Q: The target is a Burkholderiales regulator of competence-specific protein, possibly just one domain of it.

Its sequence: MSSDFVAYVHELLAPLGNVRSKRMFGGVGIYINDLFCALIADDYLYFKGDDENEAEFIAVDCPPFTYEKEGQLFSMRYYRAPDEALDNPHEMSRWARLGLAAALRKAANPKAKAKKAQPKVSKKLSPTQLS

The starting 94-residue minibinder: SDIEPTEENAQWLVEIFKRMLKMNPKEAQKAFEKVMKKLDLSDPFQFLFRYLAISLPTEPDVEKIIRDLRKEMKEAGFSEEMFEFMKKVVRRVK

What is the site like?

A: It spans target strands and loops rich in nonpolar side chains, including Met24, Phe25, Phe74 and Met76, along with several lysines and the C-terminal tail. Every structure and effect here comes from a computer prediction of the interface, not from measurement.

Q: The first step is p.Arg19Ile+p.Leu48Ala. Binder Arg19 hydrogen-bonds to target Pro127 and Ser131, and binder Leu48 rests on target Phe25. Is this a predicted downgrade?

A: Yes, a large one, so the start remains the parent sequence. No reliable pose emerges. Losing tail bonds and nonpolar bulk could both matter.

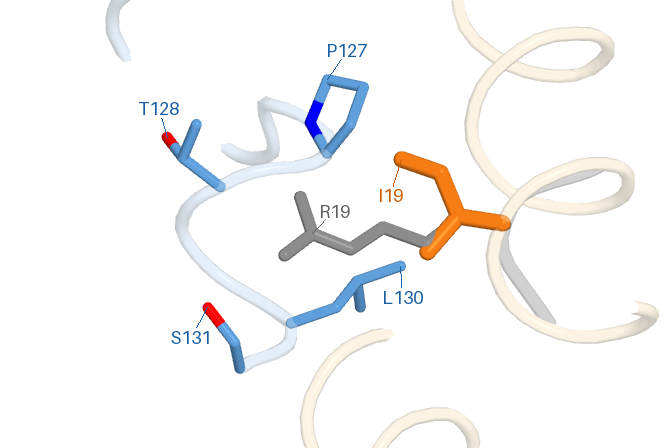
Binder p.Arg19Ile overlaid on the parent pose near target Pro127 and Ser131, with the old side chain gray, the new orange and target residues blue. Throughout, dashed lines are the polar contacts of just the one model drawn; some don't hold up in repeat predictions, and the text doesn't count them.

Q: In p.Glu4Ile+p.Ala76Arg, binder loop residue Glu4 has no steady partner, while Ala76 in helix 4 touches target Met24. Should this bind worse?

A: Yes, far worse in the prediction. The binder cannot be placed confidently; arginine may be too large for the alanine's spot.

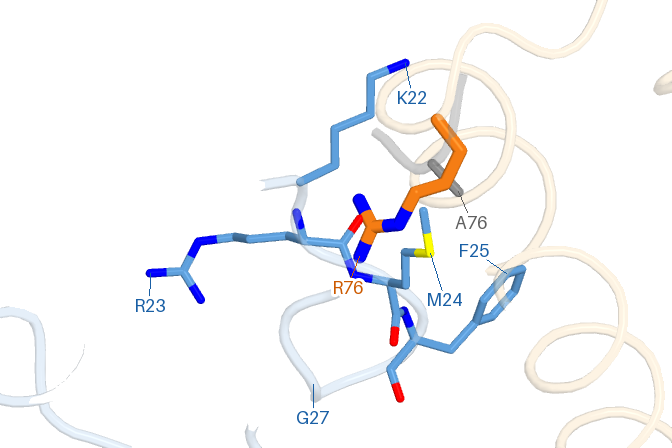
Binder p.Ala76Arg overlaid on the parent pose near target Lys22, Arg23 and Met24.

Q: Binder Ala28 grazes target Phe74, and binder Tyr51 lies against target Phe25. How does p.Ala28Ser+p.Tyr51Leu compare with the parent sequence?

A: It is predicted to bind far worse. Its placement is uncertain. Losing an aromatic partner for target Phe25 is a plausible cause, though neither mutation appears alone.

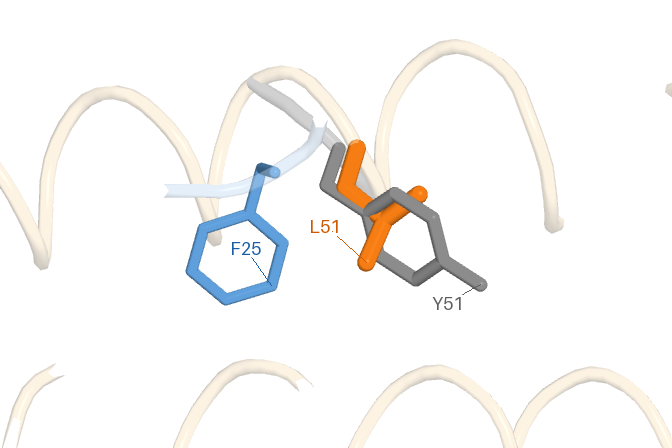
Binder p.Tyr51Leu overlaid on the parent pose beside target Phe25.

Q: Binder Leu48 and Glu72 both touch target Phe25, the glutamate also hydrogen-bonding to its backbone. What affinity change is expected for p.Leu48Ala+p.Glu72Phe?

A: A decrease. The new phenylalanine meets target Met24 and Phe25 but cannot make that bond, and the alanine hardly reaches the ring. Some tail contacts also disappear. The added packing apparently fails to cover these losses.

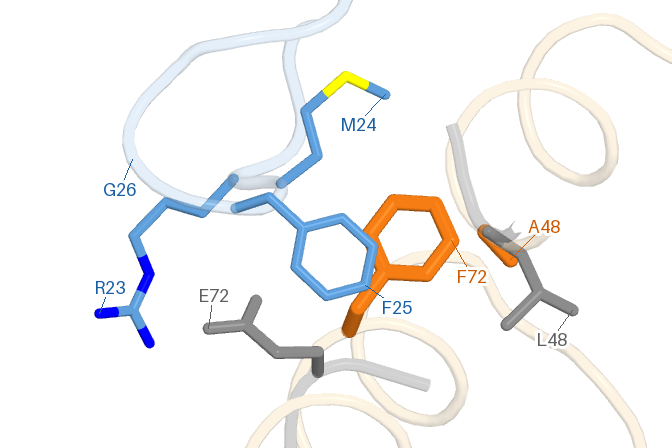
Binder p.Leu48Ala+p.Glu72Phe around target Met24 and Phe25.

Q: Binder Ile54 in helix 3 sits against target Tyr67, Lys69 and Phe74, and binder Ala76 against target Met24. Is the predicted effect of p.Ile54Trp+p.Ala76Met positive, negative or null?

A: Strongly negative. There is no dependable pose to inspect, but both side chains grow, which suggests crowding.

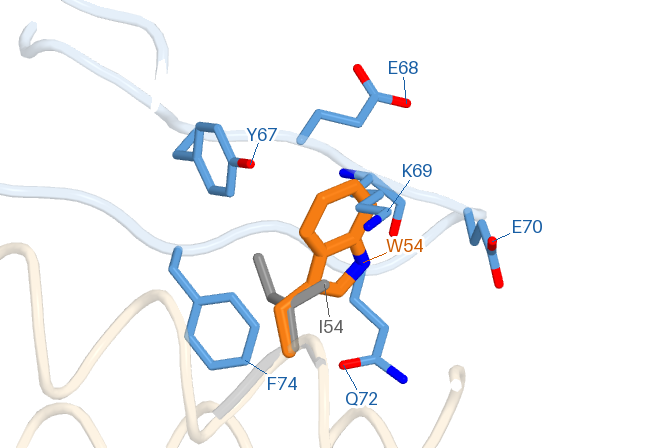
Binder p.Ile54Trp overlaid on the parent pose near target Tyr67, Lys69 and Phe74.

Q: Binder Arg19, Gln29 and Arg50 hydrogen-bond to the target backbone at Pro127, Leu73 and Ser75, respectively. Should p.Arg19Pro+p.Gln29Val+p.Arg50Gln count as a downgrade?

A: Yes, a predicted downgrade. The binder shifts, bringing the proline against target Glu52 and Arg105, while the valine and glutamine find no steady partners. Lost backbone bonds may release the original pose, and proline may distort helix 1.

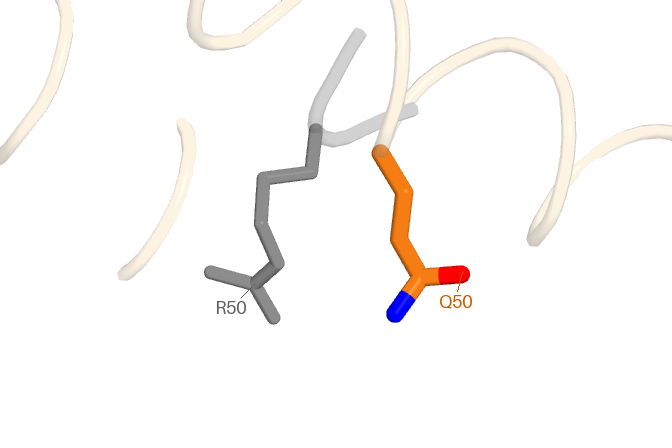
Binder p.Arg50Gln, with the old binder overlaid on the new pose and no target residue near enough to draw.

Q: Binder Ile3 has no lasting contact, while Asp43 forms a salt bridge with target Lys48 and a hydrogen bond with target Tyr78. Should p.Ile3Tyr+p.Asp43Phe bind worse?

A: Yes, predicted binding is much worse. No arrangement is convincing, probably because phenylalanine can replace neither polar interaction.

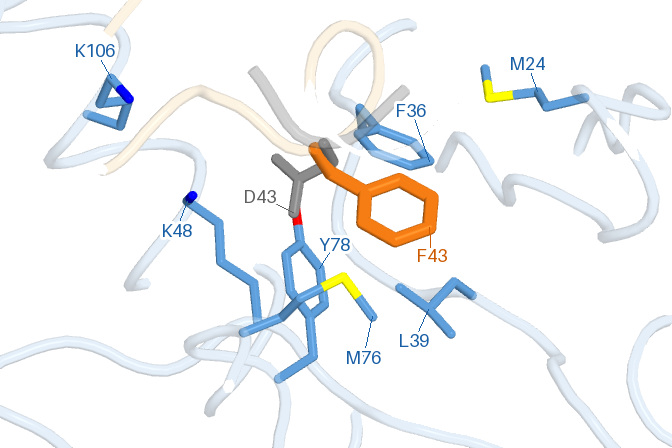
Binder p.Asp43Phe near target Phe36, Lys48 and Tyr78.

Q: Next is p.Ala28Gln+p.Gln29Glu+p.Leu41Trp. Binder Ala28 skims target Phe74, binder Gln29 bonds to target Leu73, and binder Leu41 bonds through its backbone to target Lys106. How does this compare?

A: It is predicted to bind better and becomes the parent sequence. Binder Gln28 hydrogen-bonds to target Gln72, which binder Glu29 also touches while keeping its predecessor's bond. The tryptophan simply retains the backbone bond. Engaging target Gln72 may explain the gain, but the mutations cannot be separated.

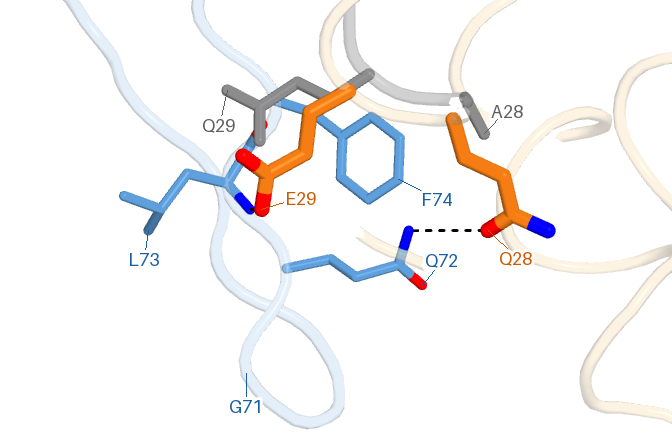
Binder p.Ala28Gln+p.Gln29Glu beside target Gln72, Leu73 and Phe74.

Q: Binder Lys38 now brushes target Lys124 and Leu125, and binder Ile54 still meets target Tyr67, Lys69 and Phe74. What is the expected affinity change for p.Lys38Glu+p.Ile54Val?

A: An increase, and both mutations carry forward. Valine keeps the same partners and glutamate only grazes target Leu125, so the contacts do not explain it. Reversing the charge near the lysine-rich tail might help.

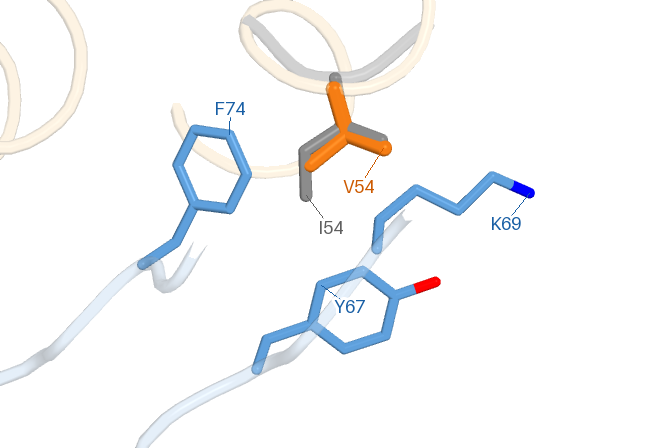
Binder p.Ile54Val against target Tyr67, Lys69 and Phe74.

Q: Binder Phe47 nestles among target Met24, Phe25, Leu39, Phe65, Met76 and Tyr78, and binder Glu72 bonds to target Phe25. Which way does p.Phe47Leu+p.Glu72Tyr move predicted affinity?

A: Sharply down. The pose is unresolved. Leucine may underfill the pocket, and tyrosine may forfeit the backbone bond, as phenylalanine does at binder position 72.

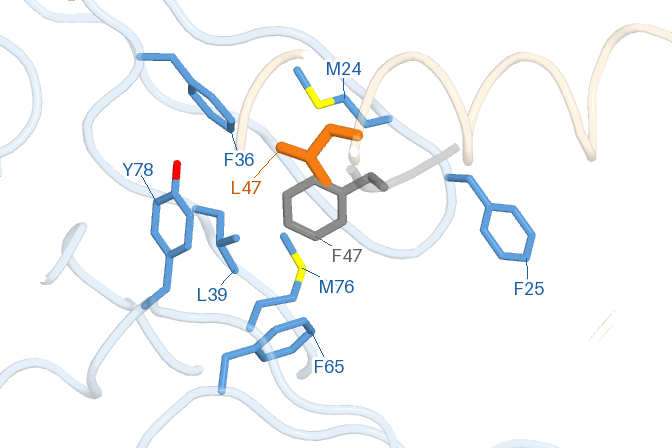
Binder p.Phe47Leu among target Phe25, Leu39, Met76 and Tyr78.

Q: Binder Trp41 has its backbone bond to target Lys106, and binder Asp43 its links to target Lys48 and Tyr78. Is p.Trp41Tyr+p.Asp43Tyr a downgrade?

A: Yes, a severe one is predicted, with no trustworthy pose. Both variants with a ring at binder position 43 fare badly, suggesting that the small acid matters, although each carries another mutation.

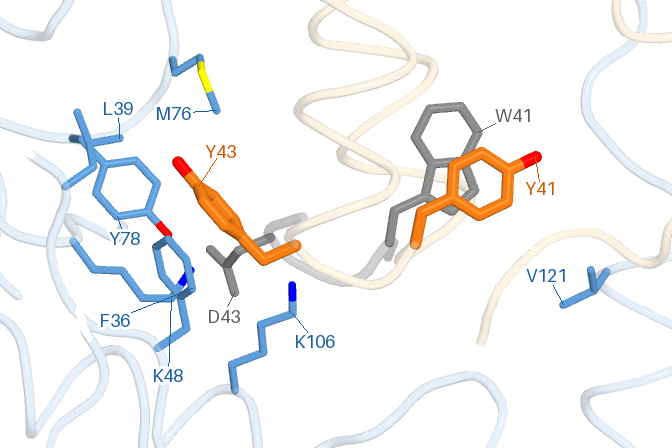
Binder p.Trp41Tyr+p.Asp43Tyr near target Lys48, Tyr78 and Lys106.

Q: Binder Glu15 leans on target Pro127, and binder Leu48 on target Phe25. Should p.Glu15Ile+p.Leu48Ile bind worse than the parent sequence?

A: Yes, far worse as modelled, and its contacts cannot be read reliably. Isoleucine branches closer to the backbone than leucine and may fit the ring poorly, but the helix 1 mutation could also be responsible.

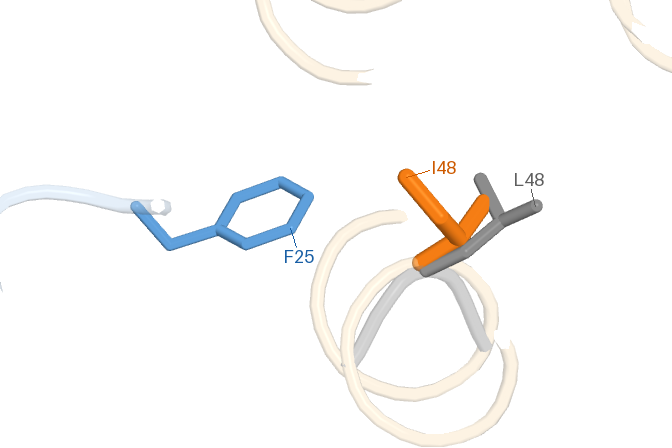
Binder p.Leu48Ile beside target Phe25.

Q: Binder Pro25 in helix 2 bonds through its backbone to target Gln72, and binder Pro44 in helix 3 touches target Met24. How does binding compare after p.Pro25Lys+p.Pro44Glu?

A: It is predicted to be better, making this the parent sequence. Those contacts persist, while the lysine adds a hydrogen bond to the backbone of target Glu70 and the glutamate adds one to target Tyr31. Both seem to reach polar partners unavailable to proline's side chain.

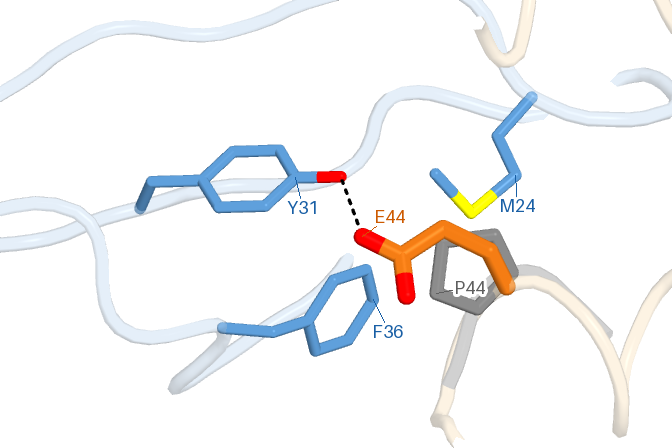
Binder p.Pro44Glu near target Met24 and Tyr31.

Q: Binder Ala31 touches target Leu130, and binder loop residue Asp40 forms a salt bridge with target Lys106 and contacts target Lys111. What change in affinity is expected from p.Ala31Leu+p.Asp40Ala?

A: A decrease. The new alanine meets target Ala112 and Lys115 but has no charge. The leucine still touches target Leu130, while binder Ile16 and Met23 lose it. Disturbed tail packing or the missing acid may be the cost, even though binder Asp43 now pairs with target Lys106.

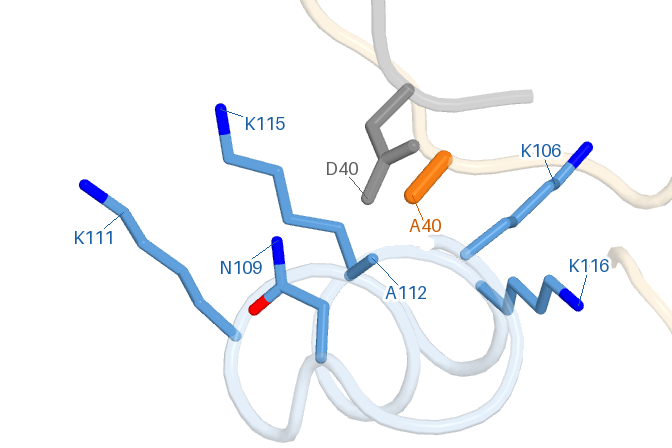
Binder p.Asp40Ala near target Lys106, Lys111, Ala112 and Lys115.

Q: Binder Ile3 just reaches target Val121, and binder Glu75 lies against target Arg23. Is the computed effect of p.Ile3Phe+p.Glu75Asp positive, negative or null?

A: Essentially null, so the parent sequence stays. The phenylalanine finds no steady partner. The aspartate forms a salt bridge with target Arg23, perhaps offset because binder Lys71 nears that arginine and binder Glu72 loses its backbone partner's hydrogen bond.

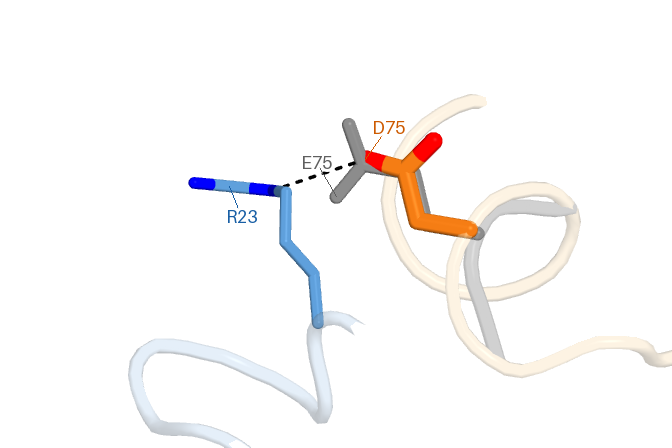
Binder p.Glu75Asp beside target Arg23.

Q: Binder Lys25 bonds to target Glu70, binder Glu44 to target Tyr31, and binder Val54 touches target Tyr67, Lys69 and Phe74. Is restoring the starting residues with p.Lys25Pro+p.Glu44Pro+p.Val54Ile a downgrade?

A: Yes, a large predicted one. Both side-chain hydrogen bonds vanish, and the isoleucine misses target Lys69. This supports the replaced residues as a group without singling one out.

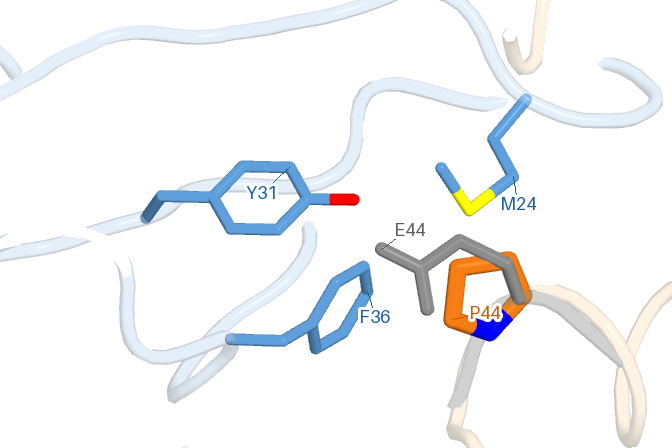
Binder p.Glu44Pro near target Met24 and Tyr31.

Q: Binder Glu29 touches target Gln72 and bonds to target Leu73, while binder Phe47 fills the nonpolar pocket. Should p.Glu29Gln+p.Phe47His bind worse?

A: No, predicted binding is about the same, and the parent sequence is kept. Histidine retains most pocket contacts and hydrogen-bonds to target Tyr78, while the glutamine only packs against target Leu73. A flat ring may suffice in the pocket, or gains and losses may cancel.

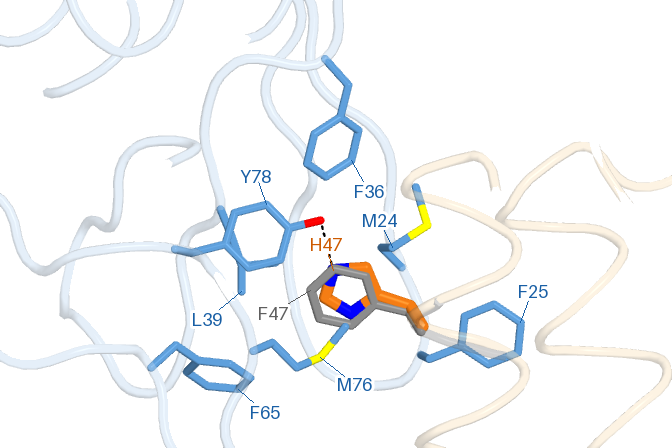
Binder p.Phe47His among target Phe25, Leu39, Met76 and Tyr78.

Q: Which design is best overall?

A: The one carrying p.Pro25Lys+p.Ala28Gln+p.Gln29Glu+p.Lys38Glu+p.Leu41Trp+p.Pro44Glu+p.Ile54Val. It is predicted to bind far better than the start, with a confidently modelled interface.

Its sequence: SDIEPTEENAQWLVEIFKRMLKMNKKEQEKAFEKVMKELDWSDEFQFLFRYLAVSLPTEPDVEKIIRDLRKEMKEAGFSEEMFEFMKKVVRRVK

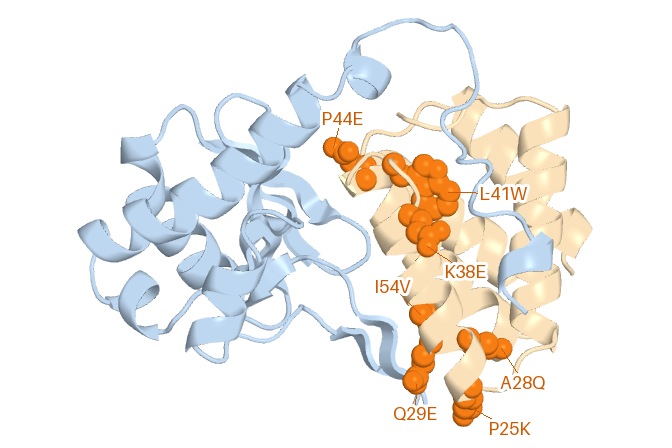
The whole final complex, with the target pale blue, the binder pale orange and side chains that differ from the start as orange spheres.

Q: What does this target want from a binder?

A: The predictions favor a closely fitted core around target Met24 and Phe25: a ring at binder position 47, either phenylalanine or histidine, supported by binder Leu48 and Tyr51. Around it they favor binder acids, with Asp40 facing target Lys106, Asp43 facing target Lys48 and Tyr78, Glu44 reaching target Tyr31, and Glu72 at the backbone of target Phe25. Long polar side chains at binder positions 25, 28 and 29 suit the target stretch from Glu70 to Leu73.

They also favor keeping binder positions 54 and 76 small and preserving the tail contacts, including those of binder Arg19. They disfavor aromatics at binder positions 43 and 72, and prolines where a side chain could hydrogen-bond. Because every step combines mutations, each single-position preference remains an inference.